The target is a bacterial two-component system response regulator, possibly a single domain of the full protein, and the binder is a 113-residue nanobody.

Target sequence: MGNETVHVIIIDDEDMVRINLADFLEDEGYVVSHVKSGEEGLELIKKQAYNVAIVDMRLPGIDGNTFILKACAVQPALKYLIHTGSADYTLPEELKMLGICPASILYKPVQDMDIIKAGVVNLLR

Starting nanobody: QVQLVESGGGLVQPGRSLRLSCAASGYSGTIAYMAWYRQAPGKQRELVASIVMSRYIYYADSVKGRFTISRDNGKNTVYLQMNSLKPEDTAVYYCNVGRLPYWGQGTQVTVSS

The two are predicted to dock like this:
Amino acid sequence: MGNETVHVIIIDDEDMVRINLADFLEDEGYVVSHVKSGEEGLELIKKQAYNVAIVDMRLPGIDGNTFILKACAVQPALKYLIHTGSADYTLPEELKMLGICPASILYKPVQDMDIIKAGVVNLLR
Amino acid sequence: QVQLVESGGGLVQPGRSLRLSCAASGYSGTIAYMAWYRQAPGKQRELVASIVMSRYIYYADSVKGRFTISRDNGKNTVYLQMNSLKPEDTAVYYCNVGRLPYWGQGTQVTVSS
């Protein structure tokens, strides 16, 4: 079994969160793209394939829920890790119907970045 | 057991139309995702069109404006209306539901003079 490179896209409008997460994942050997909005994310996924999207649910423009619904139409194989600062966030029914489960929700701040890596690994099993 | 049956393919001249259908059986519950793929000889299977929650629709650039995806939620059936067909559309067409790795036999579309 050969090692395949894992491609991650991060959608998060908070510069420090987004850049620190991108740097961490690059150091772990992932190929990382990152954008500040769902609209920019949709444009990237039309141009190249990703394995995992890490999605902030509160975004300027379309929110993370709408991003995921549209992105599923564009790249059906894409997996989602939700990275939200809303401590009371729960999965809407539409996302549950797409097979996204509550275990894919990580609440900000995540104390150990290895938790984010573990989330990515679990999605790809 | 989930089964996918594609139909509606055929041999047609360029500029003509075909309507494909795909029935999904053996599936319990509501299907949120339905899609059409195609595979030309010697090429990888590619996504042609998809519909999520009967509302969010994607088309590949090569078919946008010519093809229309739709679905019948009551029968778990997805359709592809293919207008202004071109020789480049020649392929076996497959449907997919639920983003699952199950495929039917497909239906052949051949566009030739």

The site spans two helical stretches of the target, one carrying Leu69, Lys70, Cys72, Ala73 and Val74 and the other Glu94, Met97 and Leu98, along with a loop containing Pro76. Nanobody residues are numbered sequentially, not by an antibody scheme. All structures here are models, and every effect on binding is predicted from them rather than measured. Each trial mutates the parent, meaning the best nanobody so far.

Trial 1 is T30L/Y58L. In the starting nanobody, Thr30 of CDR1 rests against the target's Met97, and Tyr58 of CDR2 covers the target's Ala73 and Val74. Predicted affinity decreases sharply, and the variant has no reliable pose. Leucine may be a poor substitute for a flat ring over these small side chains, but either mutation could be responsible.

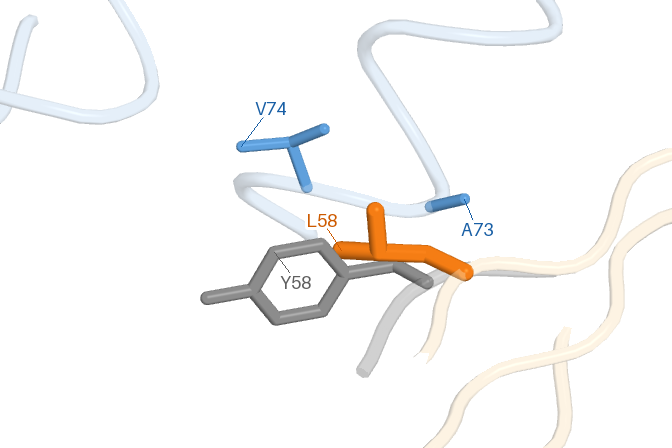
Y58L beside target Ala73 and Val74, with the old side chain in gray, the new one in orange and target residues in blue. These views use one predicted model apiece and draw its polar contacts as dashes; the text goes by what most predictions agree on, which may be fewer bonds.

Trial 2, R55G, removes a CDR2 arginine that forms a salt bridge with the target's Glu94. The mutation is expected to reduce affinity. Gly55 makes no lasting contact. Nanobody Ala32 gains the target's Leu98, but Thr30 loses Met97 and Val52 loses Cys72 and Leu98, so the cost may lie in disturbed packing as well as the missing charge pair.

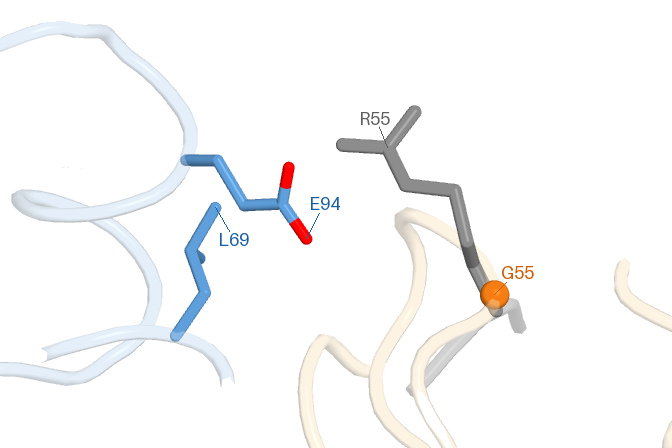
R55G with target Leu69 and Glu94.

Trial 3 makes Y58T alone, replacing the ring over the target's Ala73 and Val74. It comes out far behind in the prediction. Thr58 still touches both residues and even adds a hydrogen bond to the Ala73 backbone, so the contacts alone do not explain the loss. A small polar side chain probably covers this nonpolar patch less fully than a ring.

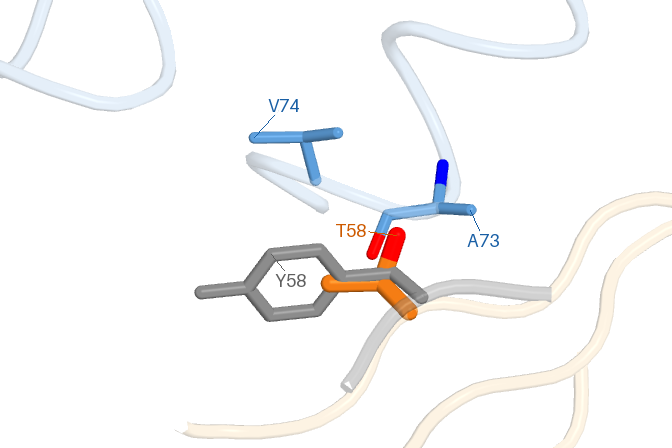
Y58T with target Ala73 and Val74.

In trial 4, A32V/R99I, the old Ala32 touches the target's Met97, while Arg99 of CDR3 lies against Pro76 and hydrogen bonds to the backbone of Pro76 and Leu98. Predicted affinity decreases. Val32 keeps Met97, but Ile99 only touches Leu98, and the nanobody's Val52 and Met53 lose Leu98 and Met97, respectively. The missing hydrogen bonds are a plausible cause, though the extra bulk at 32 may contribute.

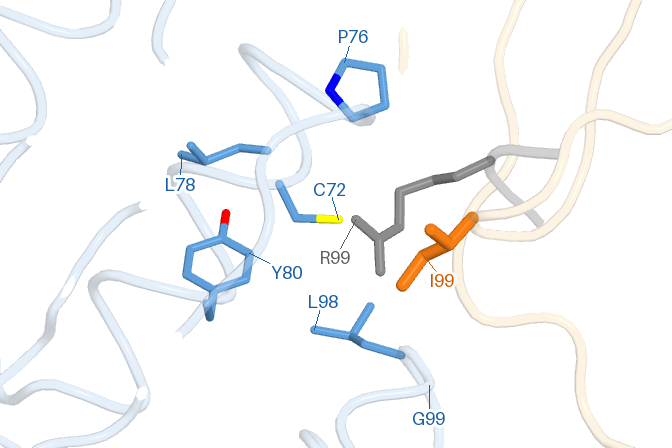
R99I with target Cys72, Pro76, Leu78 and Leu98.

Trial 5, Y56L/R99H, changes the same arginine together with Tyr56, a CDR2 residue lying along the target's Leu69 and Lys70. The pair is expected to reduce affinity greatly, and no dependable pose emerges. Histidine lacks arginine's reach and leucine lacks tyrosine's broad face, and either shortfall could matter.

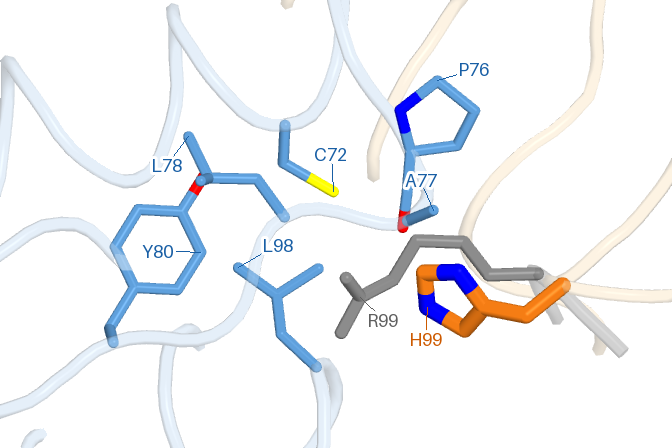
R99H with target Cys72, Pro76, Leu78 and Leu98.

Trial 6 is T30A/Y58F, at the positions touching the target's Met97 and its Ala73 and Val74. Predicted affinity is essentially unchanged. Ala30 only grazes Met97, while Phe58 keeps both of the tyrosine's contacts. This suggests that the ring at 58 matters more than its hydroxyl, and that Thr30 contributes little. The parent stays as it is.

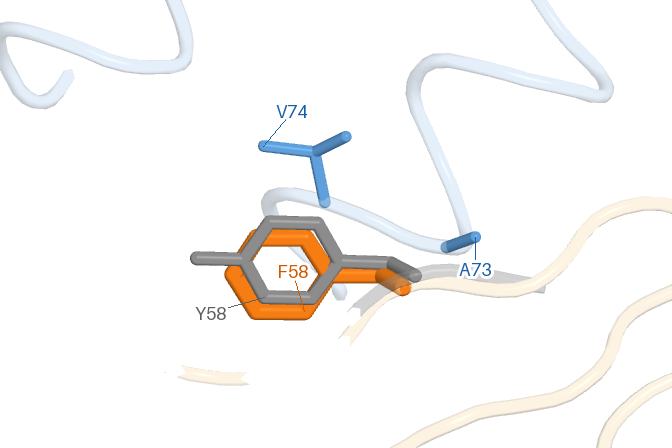
Y58F with target Ala73 and Val74.

Trial 7, T30W/Y58P, again replaces the threonine beside the target's Met97 and the tyrosine over Ala73 and Val74. The variant falls far behind in the prediction and cannot be placed with confidence. Proline removes the aromatic face and may distort the strand, while tryptophan may crowd Met97; the two effects cannot be separated.

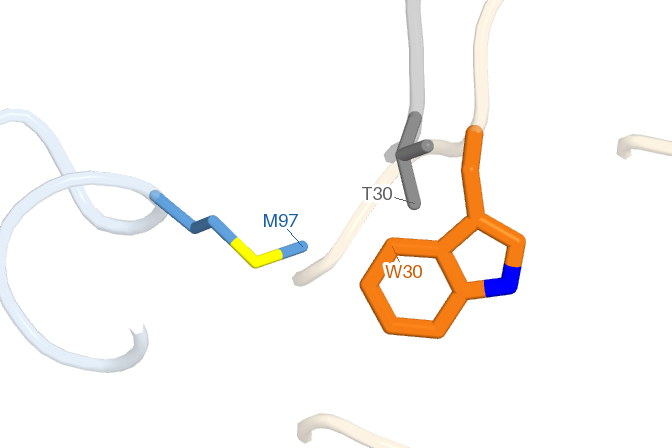
T30W near target Met97, with the variant laid onto the parent's pose.

Trial 8 tests Y58R by itself at the ring covering the target's Ala73 and Val74. Predicted affinity decreases steeply, with no trustworthy pose. A flexible, charged side chain seems ill suited to this small nonpolar patch, and length evidently does not replace the ring.

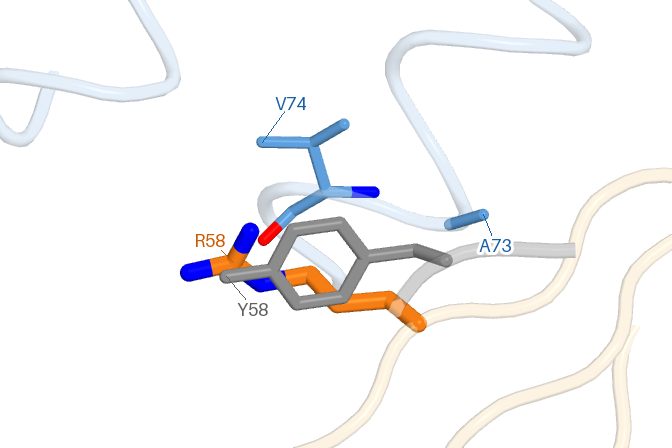
Y58R with target Ala73 and Val74.

Trial 9, Y33W, enlarges a CDR1 ring that sits against the target's Pro76. It is expected to enhance affinity. Trp33 keeps Pro76, reaches Cys72 and hydrogen bonds to the Cys72 backbone. Aromatic faces pair well with proline, and the indole's added surface and NH donor probably account for the gain. This variant becomes the parent.

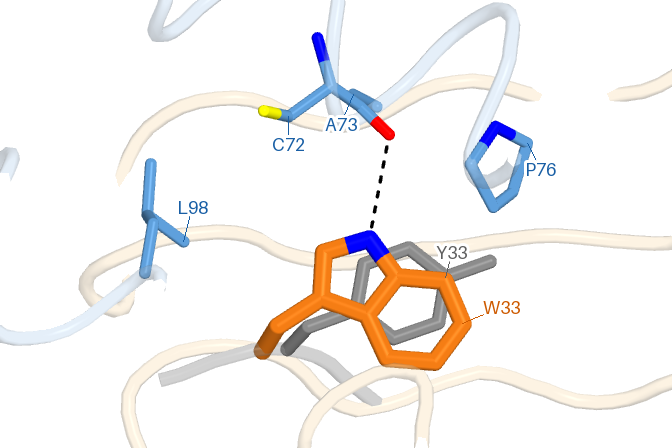
Y33W with target Cys72, Ala73, Pro76 and Leu98.

Trial 10 is Y56N/R99E, replacing the tyrosine along the target's Leu69 and Lys70 and the arginine bonded to the backbone of Pro76 and Leu98. Predicted affinity decreases drastically, and the pose is uncertain. Glutamate cannot donate hydrogen bonds to backbone carbonyls, and asparagine offers little nonpolar surface, so both mutations are suspect.

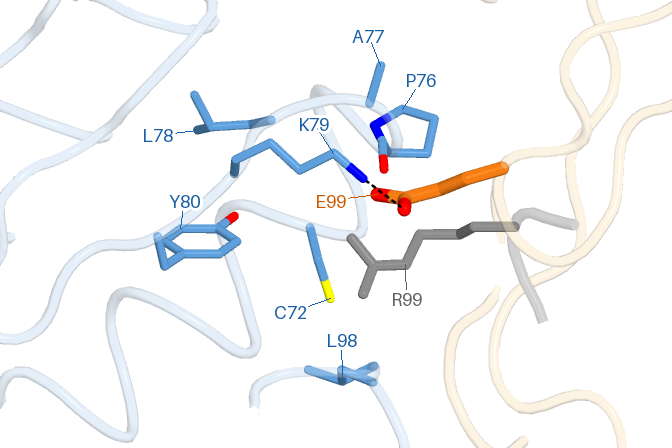
R99E with target Cys72, Pro76, Leu78 and Leu98.

Trial 11, S54G/L100G, changes Ser54 in CDR2 and Leu100 in CDR3, neither of which is in steady contact with the target. The pair comes out ahead in the prediction. Neither glycine makes steady contact, so the interface offers no direct explanation. Added backbone freedom may help the neighboring Met53 or Arg99 settle. Both mutations pass into the parent.

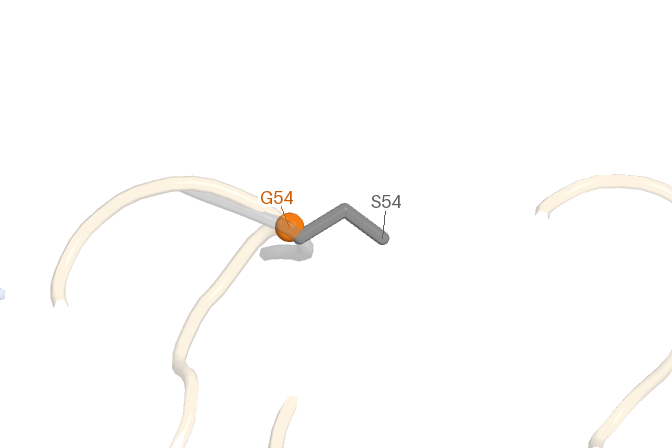
S54G, with no target residue close enough to be drawn.

In trial 12, R55T/Y56G, the residues replaced are the arginine that pairs with the target's Glu94 and the tyrosine along Leu69 and Lys70. A large decrease in affinity is predicted, and no convincing pose remains. The loss exceeds that of R55G in an earlier parent, which points toward the missing Tyr56 ring without isolating it.

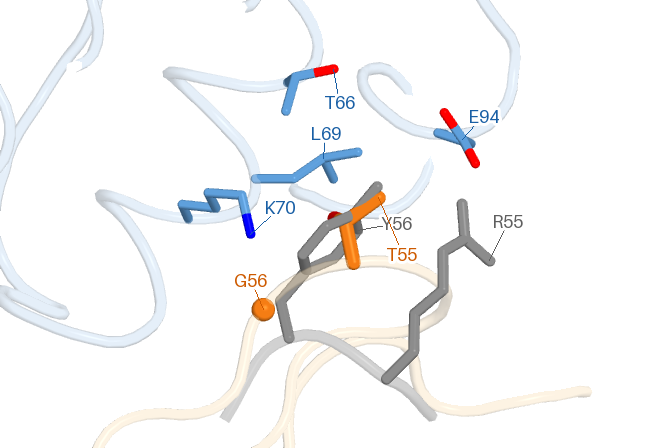
R55T/Y56G with target Thr66, Leu69, Lys70 and Glu94.

Trial 13, S50L, replaces a CDR2 serine that touches the target's Ala73 and hydrogen bonds to its backbone. This is expected to reduce affinity severely, and the complex has no well-defined pose. Leucine cannot make the hydrogen bond and is probably too large for a position so close to the helix.

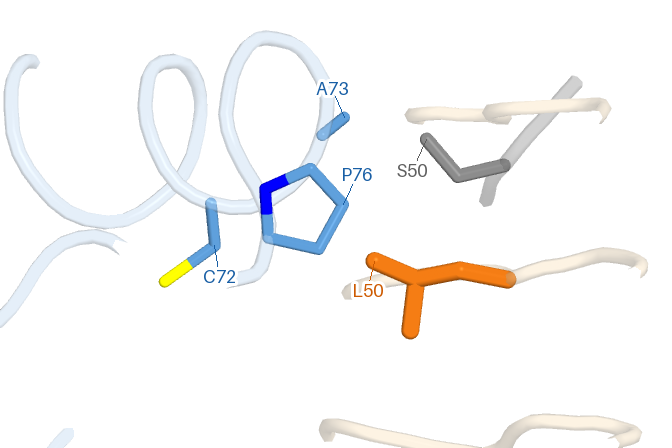
S50L with target Cys72, Ala73 and Pro76.

Trial 14 makes Y58F alone, removing the hydroxyl from the ring over the target's Ala73 and Val74. It comes out level with the parent in the prediction. Phe58 retains both contacts, supporting the idea that the aromatic surface does the work. The parent keeps Tyr58.

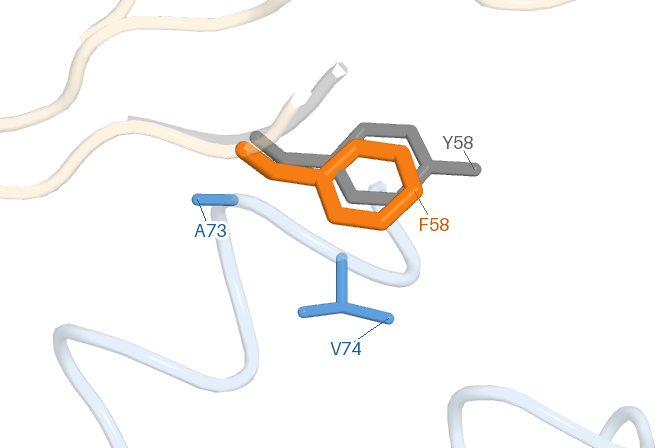
Y58F with target Ala73 and Val74.

Trial 15, S50G/Y56T, alters the serine bonded to the target's Ala73 and the tyrosine against Leu69 and Lys70. Predicted affinity decreases markedly, and the model finds no secure placement. Glycine cannot crowd the helix but does give up the hydroxyl, while threonine gives up the ring. Either loss could be enough.

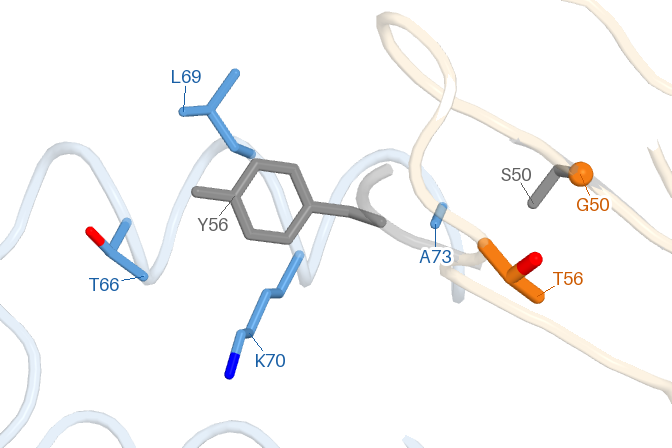
S50G/Y56T with target Thr66, Leu69, Lys70 and Ala73, the variant laid onto the parent's pose.

Trial 16 is M53V/Y56H. Met53 of CDR2 lies against the target's Glu94 and Met97, and Tyr56 against Leu69 and Lys70. The variant ends up far behind in the prediction, without a reliable pose. Valine may be too short to span methionine's contacts, and histidine's smaller, more polar ring may not stand in for tyrosine.

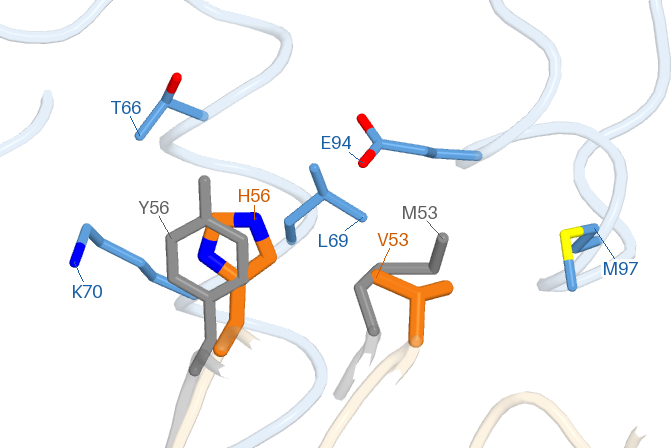
M53V/Y56H with target Leu69, Lys70, Glu94 and Met97.

Trial 17, W33F/P101K, changes the tryptophan that touches the target's Cys72 and Pro76 and bonds to the Cys72 backbone, plus a CDR3 proline with no steady target contact. Predicted affinity increases. Phe33 keeps only Pro76, and Lys101 has no lasting partner. However, nanobody Arg99 now touches Cys72 and adds a hydrogen bond to the Leu78 backbone, and Ala32 gains Leu98. A smaller ring may leave room for the arginine, or removing proline may relax CDR3. Either way, the indole's hydrogen bond appears dispensable here. Both mutations are carried forward.

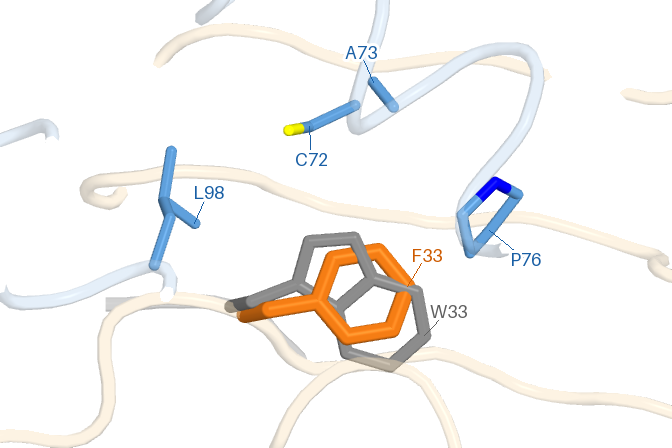
W33F with target Cys72, Ala73, Pro76 and Leu98.

Trial 18, R55Q, replaces an arginine that in this parent only brushes the target's Glu94. It is expected to leave affinity about the same. Gln55 makes no steady contact. With the salt bridge already faded, there is probably little to lose, and glutamine may preserve the loop's shape better than the glycine of trial 2. The parent keeps Arg55.

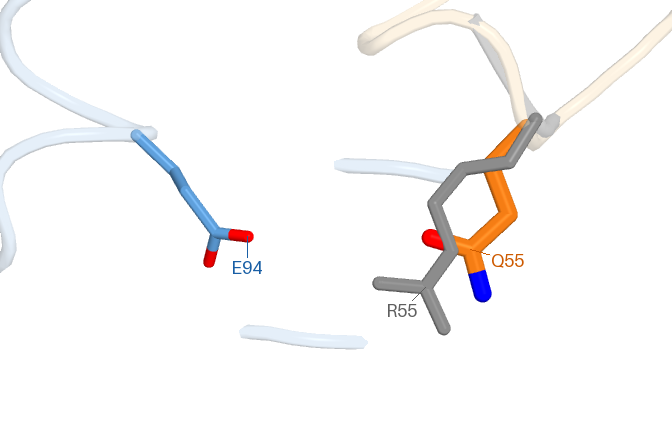
R55Q with target Glu94.

Trial 19, K101L, swaps a CDR3 lysine that has no steady partner on the target. Predicted affinity holds about even, and Leu101 likewise stays clear of the interface. The lysine's charge is therefore unlikely to explain the gain in trial 17, leaving Phe33, the loss of proline, or both. Lys101 stays.

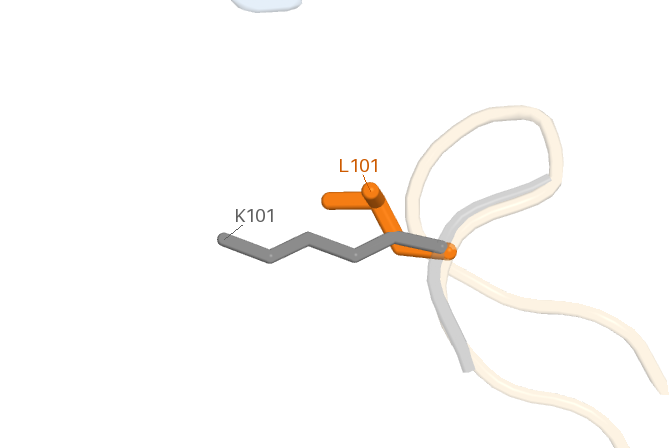
K101L, with no target residue close enough to be drawn.

The best design overall is the one from trial 17, which differs from the start by Y33F/S54G/L100G/P101K. It comes out far ahead of the starting nanobody in the prediction, with a confidently modelled interface.

Final nanobody: QVQLVESGGGLVQPGRSLRLSCAASGYSGTIAFMAWYRQAPGKQRELVASIVMGRYIYYADSVKGRFTISRDNGKNTVYLQMNSLKPEDTAVYYCNVGRGKYWGQGTQVTVSS

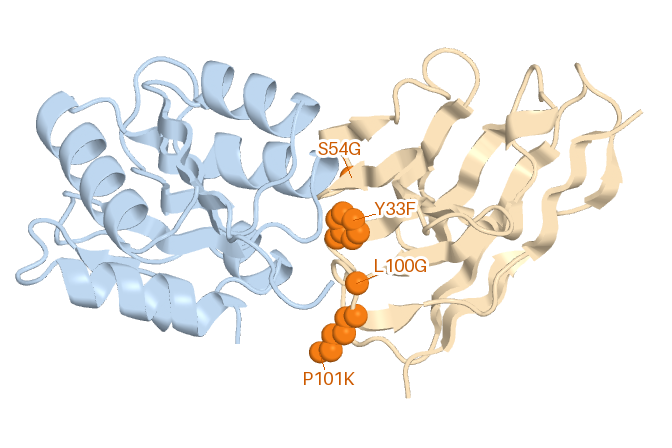
The whole final complex, with the target in pale blue, the nanobody in pale orange and side chains that differ from the start as orange spheres.

Against this target, the predictions favor nonpolar packing anchored by hydrogen bonds to the target's backbone. Nanobody position 58 needs an aromatic ring, tyrosine or phenylalanine, over Ala73 and Val74. Position 50 favors a small serine bonded to Ala73. Position 33 suits an aromatic against Pro76, with phenylalanine in the best combination. Arg99, bonded to the backbone of Pro76, Leu78 and Leu98, and Tyr56, lying along Leu69 and Lys70, both look worth keeping: every variant replacing either falls behind, although neither is mutated alone. The nanobody's Ala32, Val52 and Met53 complete the packing around the target's Met97 and Leu98, and its Leu47 adds cover for Pro76, but their individual contributions are untested.

The predictions also favor glycines at nanobody positions 54 and 100 as a pair, and accept lysine or leucine at 101. Alanine at 30 is tolerated, and so is glutamine at 55 once the salt bridge to the target's Glu94 has faded. They argue against nonaromatic residues at 58, bulk at 50, glycine at 55, and giving up the ring at 56 or the arginine's hydrogen bonds at 99.